The binder covers a largely helical stretch of the target's surface, together with a short loop and a neighboring patch of hydrophobic side chains that reaches onto a strand. The target is a stress responsive A/B barrel domain from Proteinivoraceae, and the design is an 83-residue minibinder.

Target sequence: MIKHVVMFKLEEPTEENLKGAKELILAMFGKIEGLNSLEVGINVVESPRAYDLVLISTHENLEALKNYATHPVHLPVVEHMRKICKSIVSVDFEIE

Starting binder sequence: GLHMSRKEARKAIRKIVEKNKSPMKAINKFFSLMYGASPENLRMAMEIFLELMKKKGMKMSPEEEDFMNRAMKLMLKGENLFI

Folding the sequences together gives this model.
Amino acid sequence: MIKHVVMFKLEEPTEENLKGAKELILAMFGKIEGLNSLEVGINVVESPRAYDLVLISTHENLEALKNYATHPVHLPVVEHMRKICKSIVSVDFEIE
Amino acid sequence: GLHMSRKEARKAIRKIVEKNKSPMKAINKFFSLMYGASPENLRMAMEIFLELMKKKGMKMSPEEEDFMNRAMKLMLKGENLFI
Repeated sequence: MIKHVVMFKLEEPTEENLKGAKELILAMFGKIEGLNSLEVGINVVESPRAYDLVLISTHENLEALKNYATHPVHLPVVEHMRKICKSIVSVDFEIE
Repeated sequence: GLHMSRKEARKAIRKIVEKNKSPMKAINKFFSLMYGASPENLRMAMEIFLELMKKKGMKMSPEEEDFMNRAMKLMLKGENLFI
């Protein structure tokens, strides 16, 4: 199983923009085969190195993660997050 | 990364088009296959994909065509889709 962790830093991290991003991301769940879990968190601790929002998902395997990346349900999320973010970083790693 | 000769791409894409009756599934599988390809390799493969879709009589809806065009734009730019 693959765990996918993405951290987003928004150009304008308003409550409205953060809630909207969270809702958009969570709406993918149940619509992509091999996406086993999906979680979104909004940062509550301000610091110079803090990011604003985290996406945490699990995928059946690397093939499922690639299918998620190119999935039509996922594409609008990519487009939106790329538009509103000044930084996006990620880690993908194997778990049981 | 990924590089496919024209012959390799035609063989793989034929399998995608033959195995998937839904245009949307075929489009998704195509982009999954070509993830990480150079712009030149991706363009060559897209030509083959469209040719084989047409030969199979597989017609895309306006929504499916829009998805394909938007995904192509992102992948040609080399954008990281792992969001």

Every structure and change in binding here is predicted, not measured. Each trial makes substitutions in the baseline, the best binder so far, and is compared with it.

## Trial 1: positions 32 and 83

Do S to N at position 32 and I to Q at position 83 strengthen the binder's hold? No, predicted binding gets weaker. N32 gains contacts with target K66 and T70, while binder N28 loses a hydrogen bond to target N67. At the binder's tip, Q83 keeps its backbone hydrogen bonds but trades packing against target F8, M81 and R82 for I88. A polar amide probably suits this greasy patch poorly, though neither substitution is tested alone.

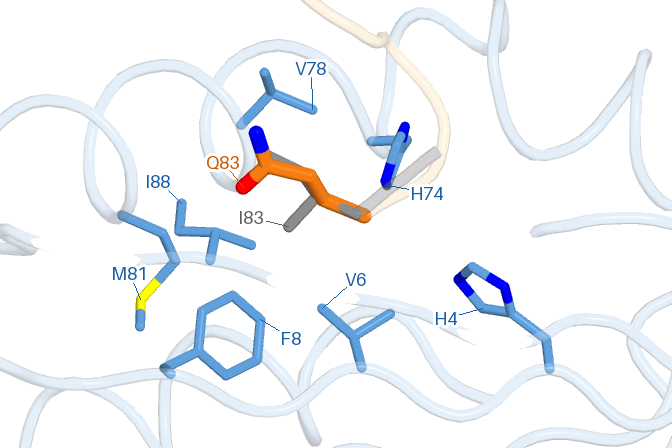
I to Q at position 83, with the old side chain gray, the new one orange, and target residues including F8, V78, M81 and I88 blue. Here and below, any dashes link polar atoms that lie close in one sampled model; the discussion ignores those that don't recur across predictions.

## Trial 2: position 28

After N to V at position 28, does binding go down? No, it is predicted to stay level, and the baseline stands. Valine cannot make asparagine's side-chain hydrogen bonds to target N67 and T70. A backbone hydrogen bond to target T70 and a new salt bridge from binder K29 to target E63 may compensate.

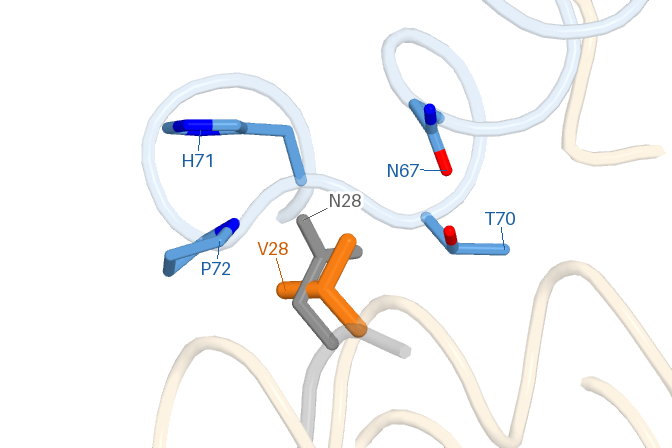
N to V at position 28, with target N67, T70, H71 and P72.

## Trial 3: position 81

Is binding diminished by L to F at position 81? No, modelled binding is about the same, and leucine stays. Both side chains rest against target A69 from the binder's tail loop, suggesting room for a larger hydrophobic group. Binder F82 and I83 add contacts with target H4 and I88, respectively, without evident benefit.

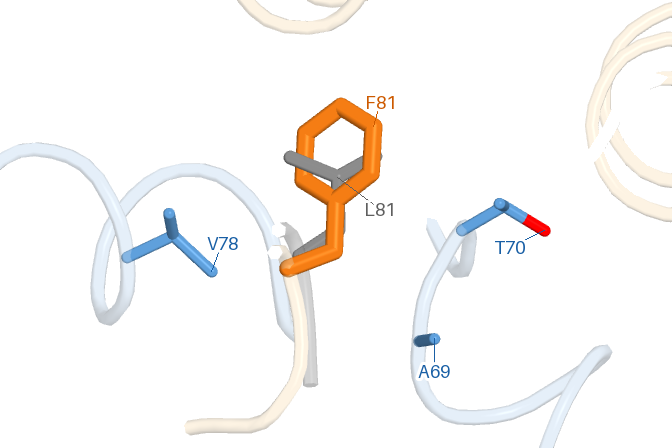
L to F at position 81, with target A69, T70 and V78.

## Trial 4: position 81

Does L to I at position 81 strengthen binding? No, predicted binding stays roughly where it was, so leucine remains. Isoleucine only grazes target A69, and binder E79 loses its salt bridge to target R82. New packing elsewhere, including binder Y35 against target K66, may offset these losses.

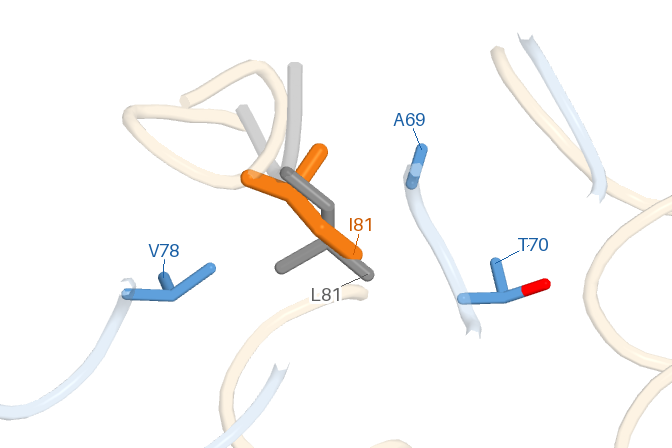
L to I at position 81, with target A69, T70 and V78.

## Trial 5: positions 1 and 32

After G to S at position 1 and S to A at position 32, does binding drop? No, it is predicted to rise, and both substitutions enter the baseline. Position 1 has no lasting target contact either way. In binder helix 2, A32 settles against target K66, which serine only brushed. Its methyl group plausibly suits lysine's hydrocarbon stem, but the credit belongs to the pair.

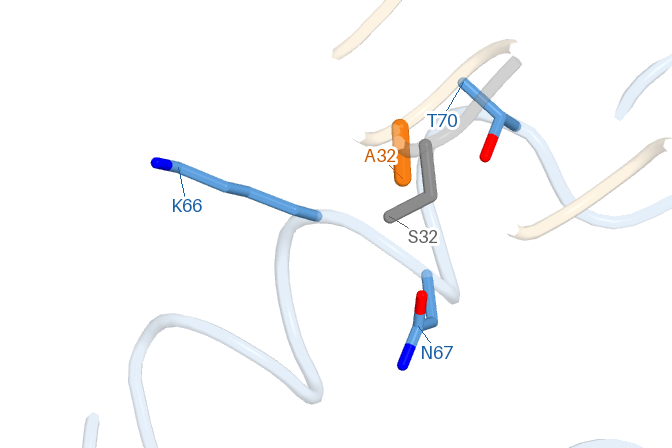
S to A at position 32, with target K66, N67 and T70.

## Trial 6: positions 32 and 70

Is binding diminished by A to E at position 32 and R to L at position 70? Yes, computed binding is diminished, and neither is kept. E32 loosens the contact with target K66 and brings a negative charge near target E63. L70 lies against target L75, P76 and E79 but cannot replace arginine's salt bridge to that glutamate. Either change could hurt, even though binder K73 picks up the bridge.

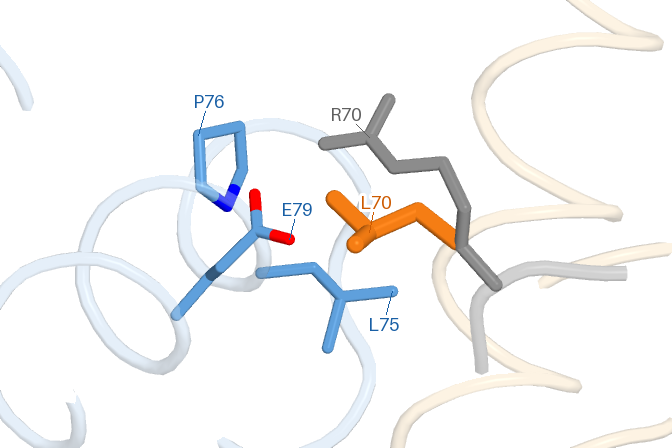
R to L at position 70, with target L75, P76 and E79.

## Trial 7: positions 29 and 41

Do K to A at position 29 and N to Q at position 41 tighten the hold? No, predicted binding gets far weaker. Alanine gives up lysine's salt bridge to target E63 and its packing against target N67, and binder N28 loses a backbone hydrogen bond to target T70. Position 41, in helix 3, stays off the interface, so the missing lysine is the likelier, though unproven, cause.

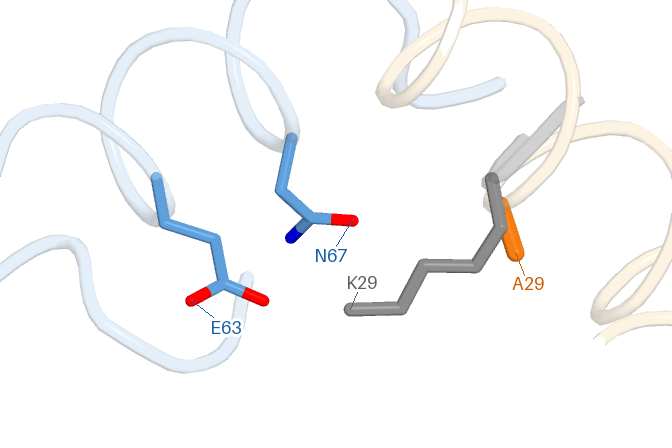
K to A at position 29, with target E63 and N67.

## Trial 8: position 74

After L to K at position 74, does binding go down? No, modelled binding goes up, and K74 joins the baseline. From binder helix 4, lysine preserves leucine's contact with target L75 and adds packing and a salt bridge with target E79. Its long stem and charged tip seem well matched to a hydrophobic spot bordered by an acid.

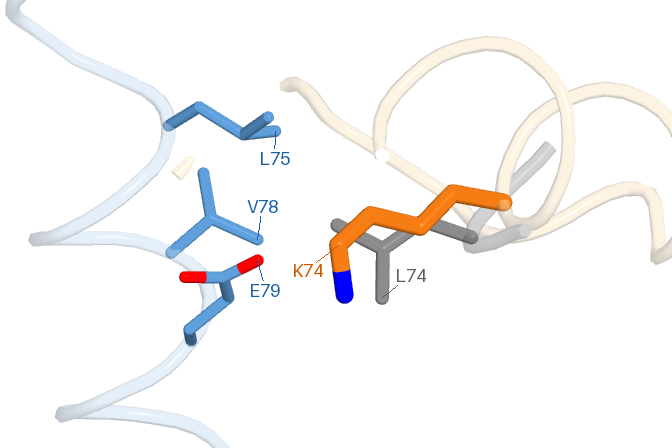
L to K at position 74, with target L75, V78 and E79.

## Trial 9: positions 71 and 80

Is binding diminished by A to G at position 71 and N to R at position 80? Yes, the prediction is far worse. In the baseline, A71 lightly touches target L75 and N80 skims target R82. The variant cannot be placed reliably on the target, so its contacts are unknown. Glycine might destabilize helix 4, or arginine might repel target R82.

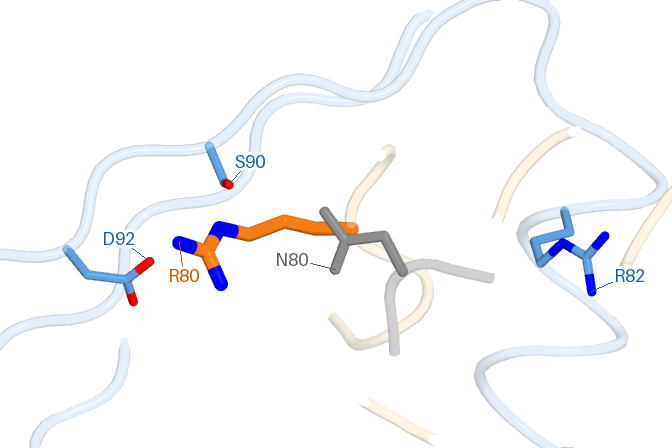
N to R at position 80, with target R82, S90 and D92.

## Trial 10: position 71

Does A to V at position 71 strengthen the binder's hold? Yes, it strengthens predicted binding, and V71 is carried forward. Alanine scarcely reaches target L75, whereas valine packs against it. The extra methyl groups probably fill a small hydrophobic gap between the two helices.

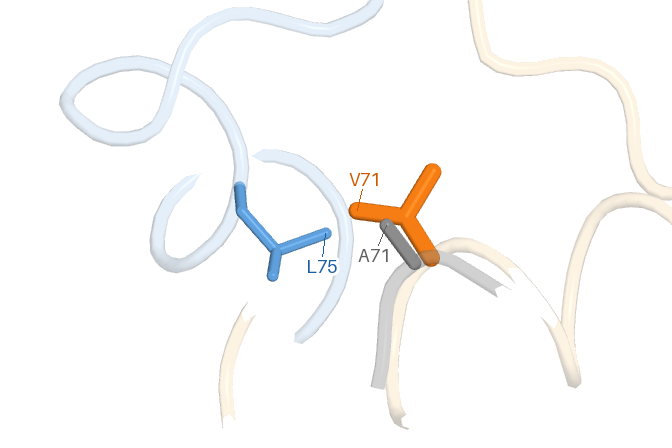
A to V at position 71, with target L75.

## Trial 11: position 58

After M to R at position 58, does binding fall? No, computed binding stays level, and methionine remains. Neither side chain makes a lasting target contact from this loop, which may be why the added charge matters little.

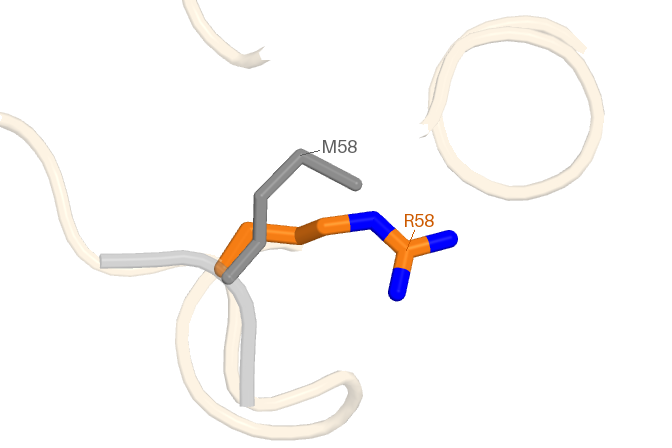
M to R at position 58, with no target residue close enough to draw.

## Trial 12: positions 70 and 80

Is binding diminished by R to I at position 70 and N to G at position 80? Yes, it is predicted to weaken. I70 still meets target L75, but the salt bridge to target E79 disappears. G80 retains the backbone hydrogen bond to target R82. The lost charge is a plausible cause, as in trial 6, although glycine could also loosen the tail.

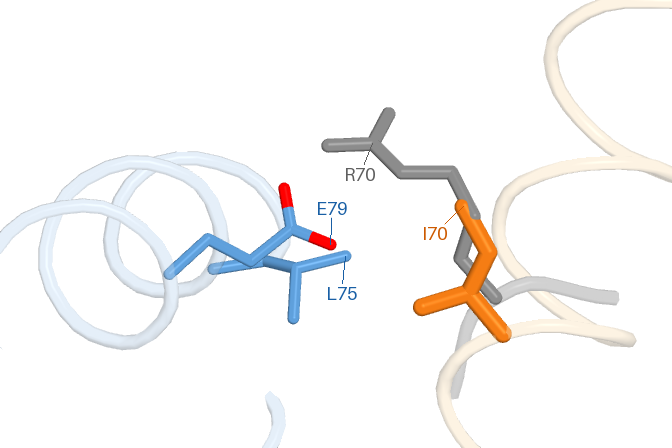
R to I at position 70, with target L75 and E79.

## Trial 13: position 81

Does L to T at position 81 strengthen binding? No, modelled binding gets much weaker. Threonine replaces packing against target A69 with a hydrogen bond to its backbone. Binder E79 also loses its salt bridge to target R82, but that happens without net cost in trial 4. Since leucine, phenylalanine and isoleucine fare alike, this position appears to need hydrophobic character more than one exact shape.

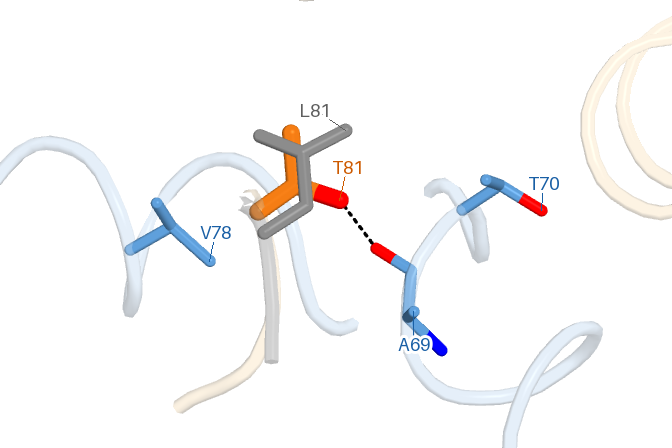
L to T at position 81, with target A69, T70 and V78.

## Trial 14: position 20

After N to Y at position 20, does binding go down? No, it is expected to stay level, and the baseline is unchanged. This loop position has no steady contact with the target before or after, so the aromatic ring apparently finds nothing to grip.

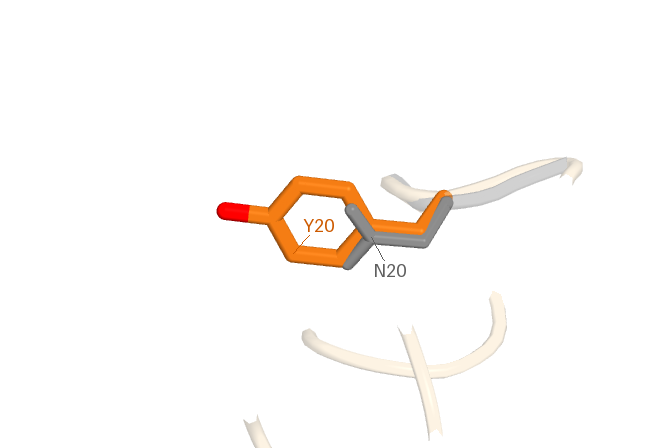
N to Y at position 20, with no target residue near enough to show.

## Trial 15: positions 67 and 74

Is binding diminished by F to M at position 67 and K to F at position 74? Yes, predicted binding is greatly diminished. M67 keeps target P72 and L75 but loses the ring's contact with target H71. F74 spreads across target L75, V78, E79 and R82 yet forms no salt bridge. The broader packing seems unable to repay these losses, whose separate costs are unknown.

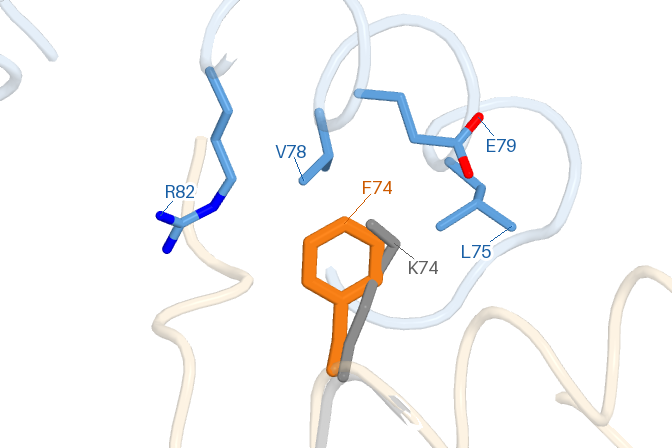
K to F at position 74, with target L75, V78, E79 and R82.

## Trial 16: position 31

Does F to V at position 31 tighten the hold? No, computed binding gets weaker. Valine still touches target T70, but binder N28 loses its hydrogen bonds to that threonine and its packing against target H71. The large ring may help seat helix 2 so that neighboring residues can engage.

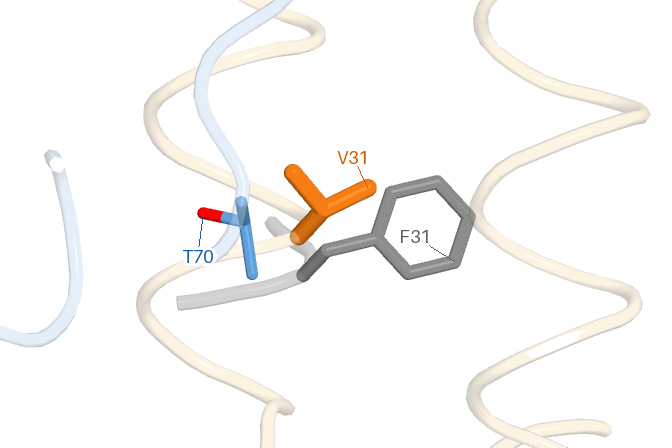
F to V at position 31, with target T70.

## Trial 17: position 47

After E to D at position 47, does binding drop? No, predicted binding holds level, and glutamate stays. The substitution shortens a helix 3 side chain while preserving its charge, and neither version steadily engages the target.

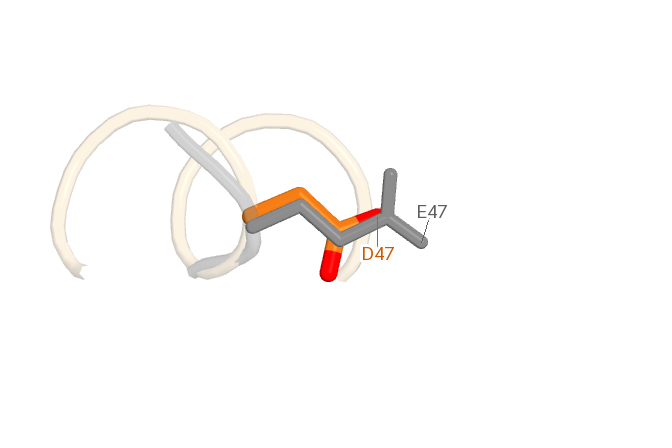
E to D at position 47, with no target residue within drawing range.

## Trial 18: positions 28 and 67

Is binding diminished by N to H at position 28 and F to E at position 67? Yes, modelled binding falls sharply. H28 still meets target P72 but loses the hydrogen bonds to target T70 and contact with target H71. E67 only grazes target P72 and L75, and binder M24, R70 and K74 lose their packing there too. A charge probably suits this hydrophobic surface badly, though histidine may share the blame.

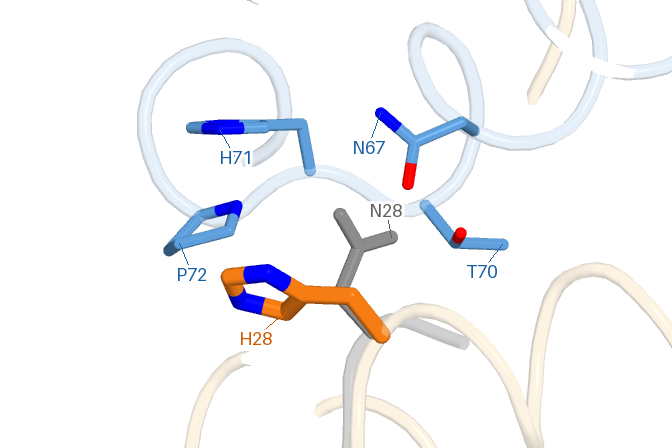
N to H at position 28, with target N67, T70, H71 and P72.

## Trial 19: position 62

Does P to A at position 62 strengthen binding? No, it is predicted to stay roughly where it was, and proline remains. Neither residue has a lasting target contact from this part of helix 4, so proline's rigidity seems to matter little to the interface.

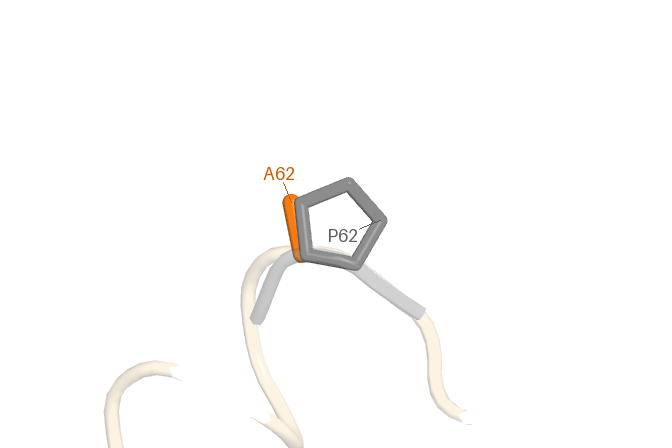
P to A at position 62, with no target residue close enough to draw.

## The final design

The best design carries G to S at position 1, S to A at position 32, A to V at position 71 and L to K at position 74. It is predicted to bind far better than the start, with a confidently modelled interface.

Final binder sequence: SLHMSRKEARKAIRKIVEKNKSPMKAINKFFALMYGASPENLRMAMEIFLELMKKKGMKMSPEEEDFMNRVMKKMLKGENLFI

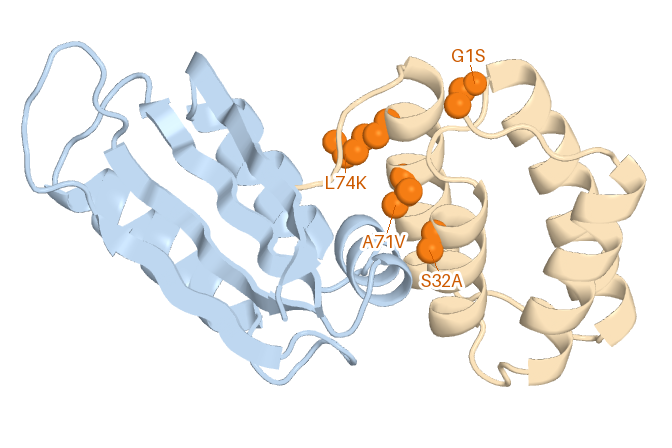
The final complex, with the target pale blue, the binder pale orange and side chains that differ from the start as orange spheres.

## What this target wants

In binder helix 4, the predictions favor hydrophobic F67 and V71 against target L75, with positive R70 and K74 pairing with target E79. In helix 2, they favor bulky F31 against target T70, small A32 against target K66, and positive K29 near target E63. Binder M24 covers target P72, and binder N28 hydrogen bonds to target T70, although valine is tolerated at 28 in the starting design.

In the tail, they favor hydrophobic residues at 81, beside target A69, and at 83, against target F8, V78 and M81. Binder F82 adds packing and binder E79 pairs with target R82, though neither is varied.

The predictions disfavor polar threonine at 81 and shrinking 31 to valine. Paired substitutions also warn, less directly, against removing the positive charges at 29 and 70, replacing the ring at 67, or putting a polar side chain at 83.